A binder for this site must meet two kinds of chemistry at once: aromatic and aliphatic side chains that are costly to leave in water, and polar groups that are costly to bury without a partner. The target is a transglycosylase SLT domain-containing protein from Cytophagales, possibly a single domain of it, and the binder is a nanobody. All structures and changes in binding described here are computed predictions, not experimental observations.

Target sequence: MLILLSYVKENQAAFGAKVSQVASSLGIDPNELMIVMYKESKLNHRVVNSQSGATGLIQFMPSTARSLGTTTAALAAMSNLQQLDYVERYLRTYKGRMKRLIDVYLAVFYPAAMGKASNYVIAKSGSTVYNQNAGLDINRNGAITISDIESWLLSQLPKEAQNYESKKKAIG

Starting nanobody: QVQLQESGGGLVQAGGSLRLSCAASGNTRGIVGMGWYRQAPGKEREFVAGILFEHITYADSVKGRFTISRDNAKNTVYLQMNSLKPEDTAVYYCAARNLLTNSYYWGQGTQVTVSS

Backbone model:
Amino acid sequence: MLILLSYVKENQAAFGAKVSQVASSLGIDPNELMIVMYKESKLNHRVVNSQSGATGLIQFMPSTARSLGTTTAALAAMSNLQQLDYVERYLRTYKGRMKRLIDVYLAVFYPAAMGKASNYVIAKSGSTVYNQNAGLDINRNGAITISDIESWLLSQLPKEAQNYESKKKAIG
Amino acid sequence: QVQLQESGGGLVQAGGSLRLSCAASGNTRGIVGMGWYRQAPGKEREFVAGILFEHITYADSVKGRFTISRDNAKNTVYLQMNSLKPEDTAVYYCAARNLLTNSYYWGQGTQVTVSS
Repeated sequence: MLILLSYVKENQAAFGAKVSQVASSLGIDPNELMIVMYKESKLNHRVVNSQSGATGLIQFMPSTARSLGTTTAALAAMSNLQQLDYVERYLRTYKGRMKRLIDVYLAVFYPAAMGKASNYVIAKSGSTVYNQNAGLDINRNGAITISDIESWLLSQLPKEAQNYESKKKAIG
Repeated sequence: QVQLQESGGGLVQAGGSLRLSCAASGNTRGIVGMGWYRQAPGKEREFVAGILFEHITYADSVKGRFTISRDNAKNTVYLQMNSLKPEDTAVYYCAARNLLTNSYYWGQGTQVTVSS
């Protein structure tokens, strides 16, 4: 059953069906695709960040939109169904590399860290980026890791999504 | 509430070099990346170089000519621009990416003009 559909205010049934189709073609969990789109836009395909120009379901940057053969202006005019075509095109680059929720999120947020183990260090104590984000180092061991980013991501999600990931982790 | 201040722009002849600086001040909590964009007259703002966590990325048009670096102690990012071409003429903007707000912050910009 597809989670977070209540946040989709237009074309809800068709959107859910298309998300499942896109996720299947990418070999990823459709619920985790929903989670990442929720995190980026709260599943509101009309969101435009006026400062950066980031637009739509996964907050496409203007340069990313151009690389996909469109523009953020065009994306802003699309239905959420049409935007899913571009979500699929973007994520196709990472097909086969998205096994976990964190992989799908990193494909959108920080592709350079994809495929790294959960204990991979992305910032160490003493660096500027660590000092500006020290709260992410929950166990205070002087490192911010992939698992710290994943824990932070989960903490930002509705309980429905947290429960889904918790049950999935217990089964696996 | 973060302020970004660019400096180091100016007029330079083709083949020359400039070094841009961007200092971040104010509330820097949540910043995970800093970088440079540029906007030429009549064109859209385009990515030049950035550091996200420890990963550096360059636009293809500047690879091998520009080098981005960071001074962790000064909360400052630099763009060393070598072998400058007239096509590099633009206003250069510093940007900061905030993880917590999933947003970008911009400086006022500094003009770089490369004469032939």

Numbering runs sequentially along each chain, not by an antibody scheme. Each candidate is made from, and compared with, the template, meaning the best design so far. All changes are in the binder.

The first candidate is F53S/Y104W. In CDR2, Phe53 lies against target Phe109, Tyr110, Ile122 and Val129, while Tyr104 in CDR3 rests on target Ser52 and Met61. The pair is predicted to be very harmful. No reliable binding arrangement emerges. Stripping a ring from a hydrophobic patch is a plausible cause, though the bulkier Trp104 may contribute.

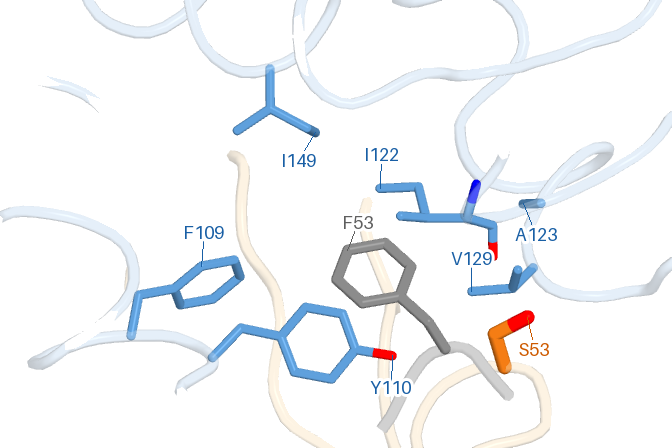
F53S overlaid on the earlier pose near target Phe109, Tyr110, Ile122 and Val129, with the old side chain gray, the new one orange and target residues blue. Throughout, dashed lines are the polar contacts of just the one model drawn; only those that persist from model to model count as bonds in the text.

L52F/L99M replaces two leucines: Leu52 in CDR2, which packs against target Tyr110 and hydrogen-bonds to it through the backbone, and Leu99 in CDR3, which touches target Phe109 and Trp152. This is a better predicted binder and becomes the template. The pose shifts, Phe52 contacts target Phe109, Tyr110, Ala113 and Ile149, and Met99 extends its reach to target Leu136 and Ile149. Fuller hydrophobic packing probably helps, but the credit cannot be divided here.

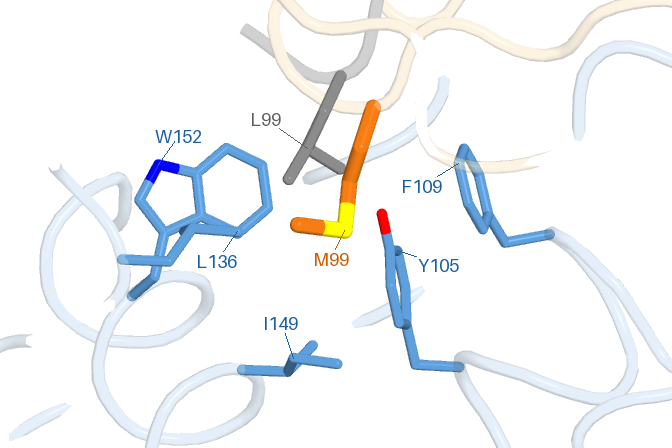
L99M among target Tyr105, Phe109, Leu136, Ile149 and Trp152.

G33W enlarges a CDR1 glycine that only grazes target Tyr110. The change is predicted to be harmless but no real help, so the template stays. Trp33 packs against that tyrosine and hydrogen-bonds to it. Losses elsewhere, including the packing of binder Arg97 on the same ring, may cancel the gain.

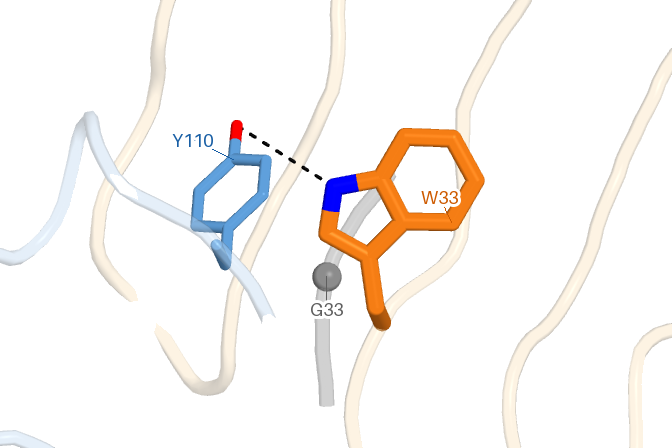
G33W beside target Tyr110.

In G30D/M99I, Gly30 of CDR1 starts with a backbone-to-backbone hydrogen bond to target Gln132, and Met99 sits among target Phe109, Leu136, Ile149 and Trp152. The result is a far poorer predicted binder. The model finds no dependable pose. Aspartate may restrict the loop backbone, or branched isoleucine may fit badly where flexible methionine lay.

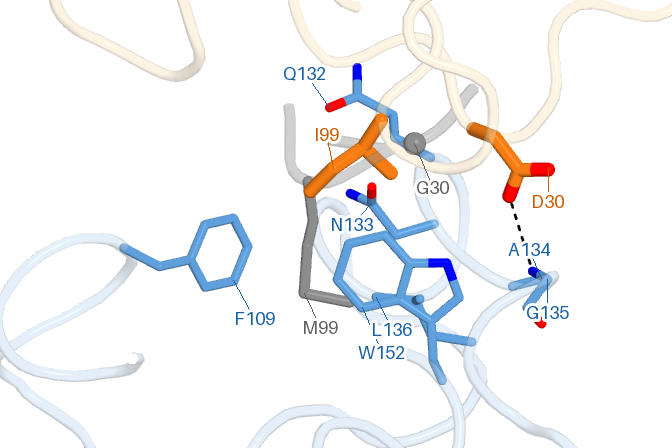
M99I and G30D near target Phe109, Gln132, Leu136 and Trp152.

T28D/N102S alters two hydrogen-bonding residues, Thr28 in CDR1, paired with target Gln132, and Asn102 in CDR3, paired with target Glu40. Together the changes are predicted to be harmful. Asp28 keeps its partner, whereas the shorter Ser102 bonds to target Lys39 instead. Losing Glu40 may matter, as may the added charge.

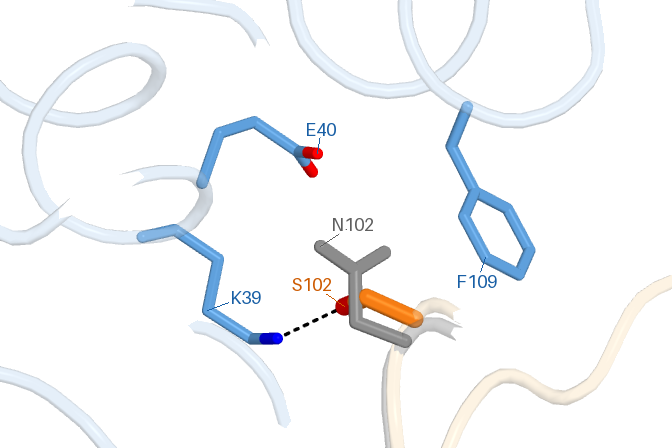
N102S with target Lys39, Glu40 and Phe109.

E54Y/T57V acts on CDR2. Glu54 pairs backbone to backbone with target Ile122, touches Ala123, and hydrogen-bonds to Ser127 and the backbone of Lys124. Binder Thr57 rests on target Ala112 and bonds to its backbone. This candidate is a poorer predicted binder. Tyr54 adds packing but loses the Lys124 bond, and Val57 has no hydroxyl to offer Ala112. Extra nonpolar contact apparently does not repay these polar links.

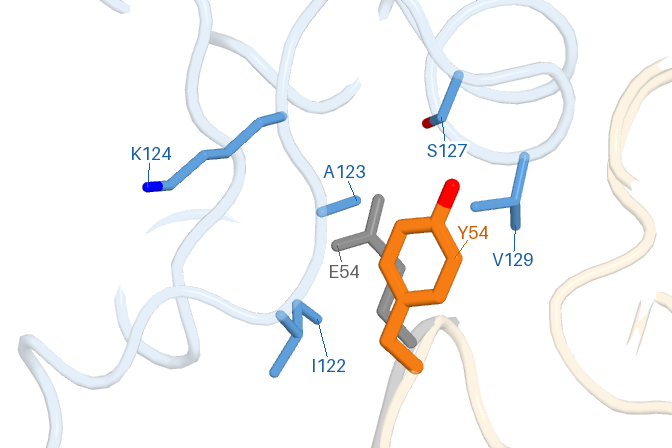
E54Y along target Ile122, Ala123, Lys124, Ser127 and Val129.

I31V/R97K makes two conservative substitutions. The backbone of Ile31 in CDR1 bonds to target Asn133, while Arg97 in CDR3 bonds to the backbone of target Phe109 and packs on both Phe109 and Tyr110. The prediction is that the pair is harmful. The hydrogen bonds survive, but Lys97 no longer packs on Tyr110. Arginine's flat guanidinium group may suit these rings better, although the smaller Val31 could share the blame.

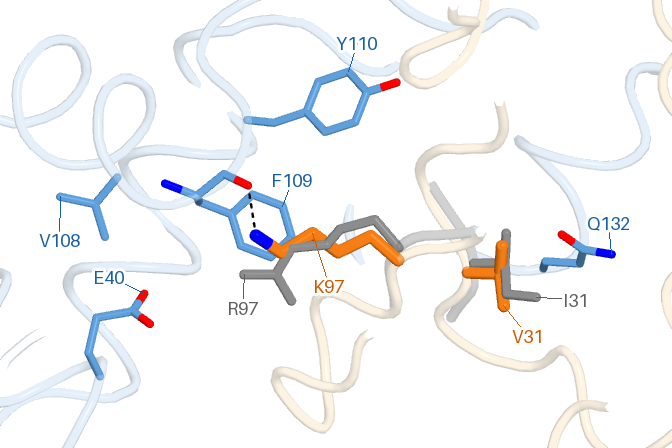
R97K and I31V near target Glu40, Phe109, Tyr110 and Gln132.

L100D/S103D puts acidic residues into CDR3, where Leu100 leans on target Trp152 and Ser103 has no lasting partner. The changes are predicted to be helpful, and both enter the template. Asp100 hardly meets the tryptophan, while Asp103 gains a hydrogen bond to target Asn49. Elsewhere, binder His55 picks up target Tyr120, and CDR1 gives up its bonds to target Gln132 and Asn133. The new bond may contribute, but neither aspartate is tested alone.

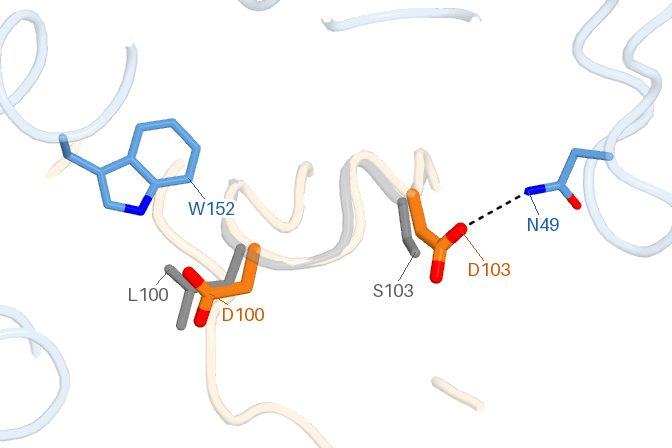
L100D and S103D with target Asn49 and Trp152.

I51V/E54W changes Ile51 in CDR2, which only brushes target Tyr110, along with Glu54, bonded to target Ile122, Lys124 and Ser127. A much poorer predicted binder results. Val51 gains a backbone bond to Tyr110, and Trp54 bonds to the backbone of target Val121 and Ile122 but loses the links to Lys124 and Ser127. As with tyrosine, a ring seems a poor substitute for this carboxylate, though the change again has a companion.

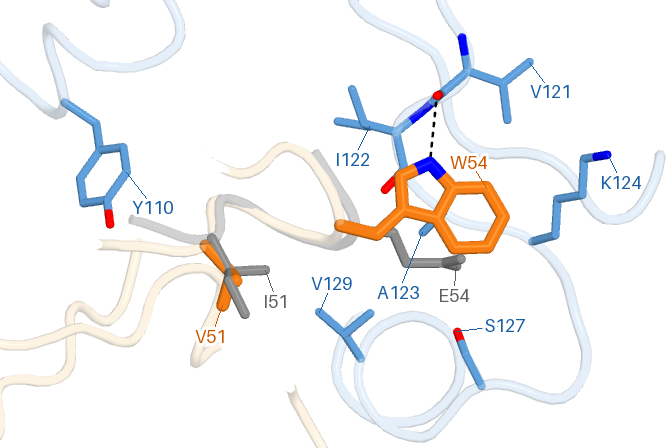
E54W and I51V near target Tyr110, Val121, Ile122, Lys124 and Ser127.

G33A adds just a methyl group to the glycine at the edge of target Tyr110. It is predicted to be helpful and is carried into the template. Ala33 packs on the ring, although binder Phe52 loses some contacts. A methyl may supply useful packing without the rearrangement that accompanied tryptophan, and may also stiffen the loop.

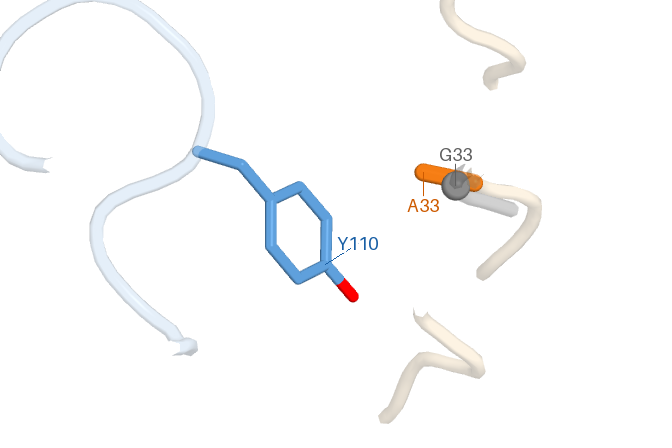
G33A beside target Tyr110.

F52G removes the side chain that now rests on target Tyr110 and Ala113. This change is predicted to be severely harmful. Gly52 makes only a backbone bond to Tyr110, the pose shifts, and binder Phe47 and Phe53 lose contacts. Nonpolar bulk here probably helps seat the surrounding residues.

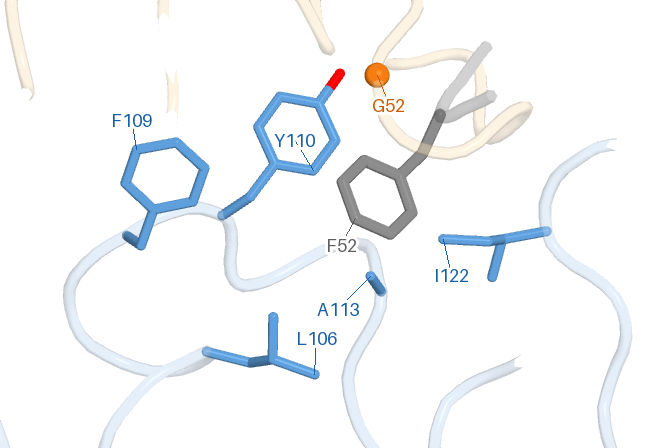
F52G among target Leu106, Phe109, Tyr110, Ala113 and Ile122.

I51G/R97S shortens both Ile51, marginally in touch with target Tyr110, and Arg97, which packs on target Phe109 and bonds to its backbone. The candidate is a far poorer predicted binder. Neither new residue holds a lasting contact, and the binder moves. Losing arginine's grip is a likely cause, but glycine could also loosen the base of CDR2.

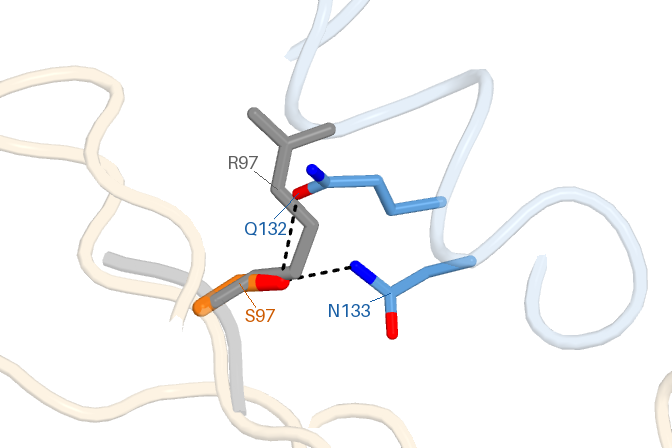
R97S near target Gln132 and Asn133, with the old binder overlaid on the new pose.

With M99Q/N102T, the residues replaced are Met99, in the hydrophobic cluster around target Phe109 and Trp152, and Asn102, bonded to target Glu40. The predicted effect is very harmful. No trustworthy pose is found. Glutamine would bring a polar amide into nonpolar surroundings, and threonine may be too short to reach the glutamate.

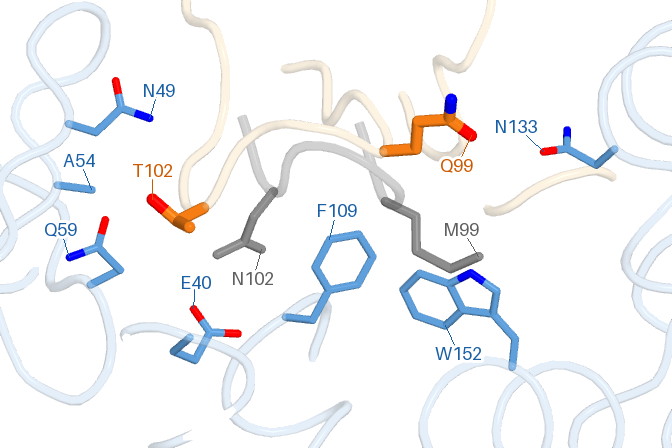
M99Q and N102T overlaid on the earlier pose near target Glu40, Phe109 and Trp152.

F52M/M99L exchanges Phe52, on target Tyr110 and Ala113, and Met99, on target Phe109, Leu136, Ile149 and Trp152, for other hydrophobic residues. It is a much poorer predicted binder. Met52 contacts Phe109 and Tyr110, while Leu99 falls short of Ile149. The pose shifts, and binder Val32 and Ala33 leave the target's rings. Shape therefore seems to matter as well as hydrophobicity.

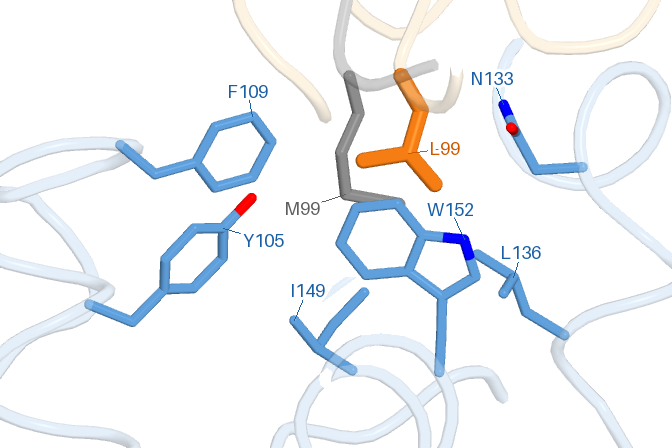
M99L among target Phe109, Leu136, Ile149 and Trp152.

Next comes F53V/H55W in CDR2. Phe53 now lies among target Ile122, Ala123, Val129, Asn133, Leu136 and Ile149, and His55 packs on target Lys116 and Tyr120, hydrogen-bonding to the latter. These changes are predicted to be highly harmful. Val53 keeps only Ile122 and Val129, Trp55 adds Ala113 but lacks the hydrogen bond, and binder Glu54 loses its bonds to the target backbone. An underfilled pocket and a displaced loop could both contribute.

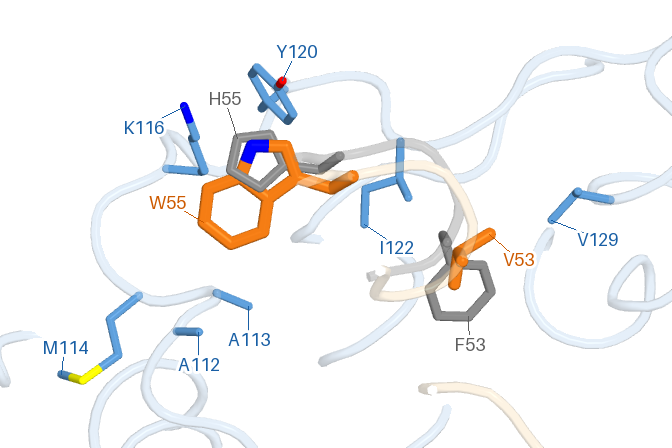
F53V and H55W near target Lys116, Tyr120, Ile122 and Val129.

M99F/Y104H places a ring at Met99, between target Phe109, Leu136, Ile149 and Trp152, and a smaller ring at Tyr104, which touches target Met61. The outcome is a poorer predicted binder. Yet Phe99 keeps those neighbors, adds target Tyr105 and makes a backbone bond to target Lys39, while His104 still touches Met61. The contacts do not explain the decline.

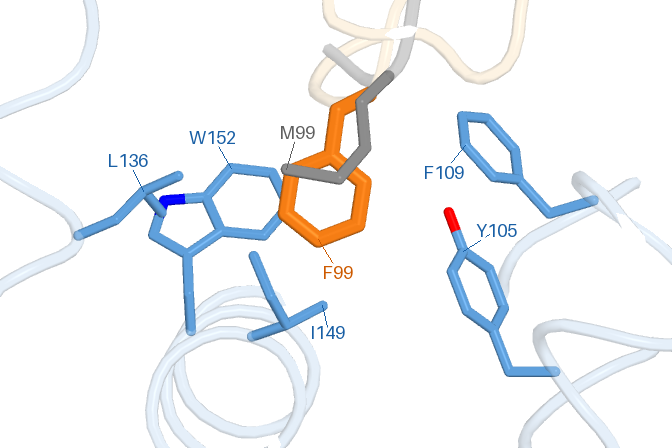
M99F among target Tyr105, Phe109, Leu136, Ile149 and Trp152.

F52W enlarges the ring lying on target Tyr110 and Ala113. The change is predicted to be harmful. Trp52 additionally reaches target Leu106, Ile122, Ile146 and Ile149, but binder Val32 leaves target Phe109 and binder Asn102 loses its bond to target Glu40. The indole may be accommodated at the expense of the other loops.

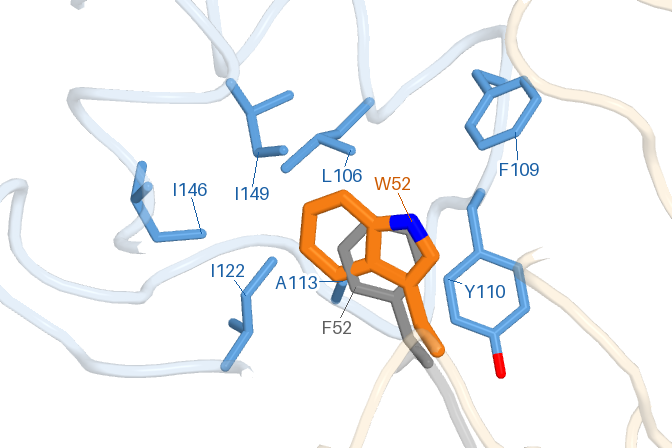
F52W among target Leu106, Tyr110, Ala113, Ile122, Ile146 and Ile149.

F52M, on its own, swaps that same phenyl ring on target Tyr110 and Ala113 for a flexible chain. It is predicted to be harmless, with no clear gain, and the template stands. Met52 packs on target Leu106, Phe109 and Tyr110, so medium-sized nonpolar bulk seems sufficient. The large loss with F52M/M99L therefore points to Leu99, at least alongside Met52.

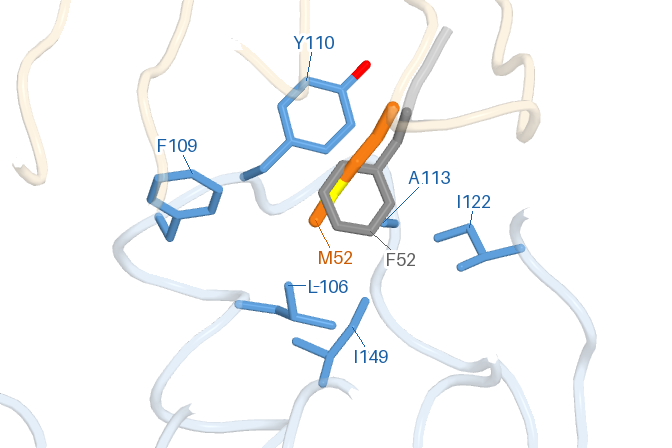
F52M among target Leu106, Phe109, Tyr110 and Ala113.

The best design overall carries G33A/L52F/L99M/L100D/S103D. It is a far better predicted binder than the starting nanobody, and its interface is modelled with confidence.

Final nanobody: QVQLQESGGGLVQAGGSLRLSCAASGNTRGIVAMGWYRQAPGKEREFVAGIFFEHITYADSVKGRFTISRDNAKNTVYLQMNSLKPEDTAVYYCAARNMDTNDYYWGQGTQVTVSS

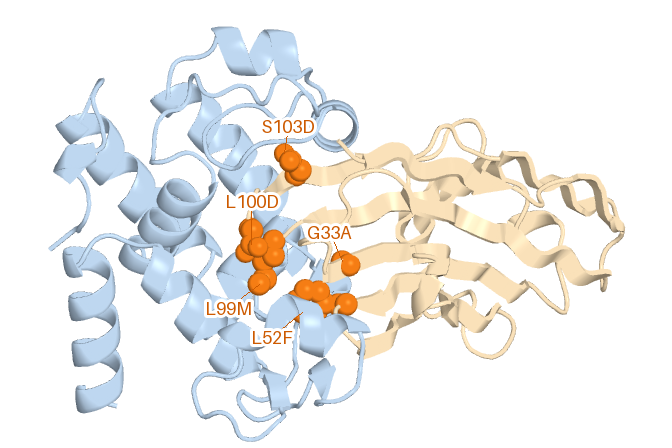
The final complex, with the target pale blue, the binder pale orange and the side chains that differ from the start shown as orange spheres.

The predictions favor a binder that covers target Phe109, Tyr110 and the adjoining hydrophobic surface with side chains of well-matched size. Single changes give the firmest guidance: alanine at binder position 33, and phenylalanine or methionine at 52, where glycine is too little and tryptophan apparently too much. Methionine is preferred at binder position 99, reaching toward target Leu136, Ile149 and Trp152. Paired changes also suggest keeping the ring of binder Phe53 near target Ile122 and Val129, and binder Arg97 against target Phe109.

Around this core, the predictions favor polar partners, again on evidence from paired changes: binder Glu54 for target Lys124 and Ser127, His55 for target Tyr120, Thr57 for the backbone of target Ala112, Asn102 for target Glu40, and Asp103, accompanied by Asp100, for target Asn49. They argue against shrinking the hydrophobic anchors, putting a polar or branched side chain at binder position 99, and trading hydrogen bonds for larger rings merely to add contact.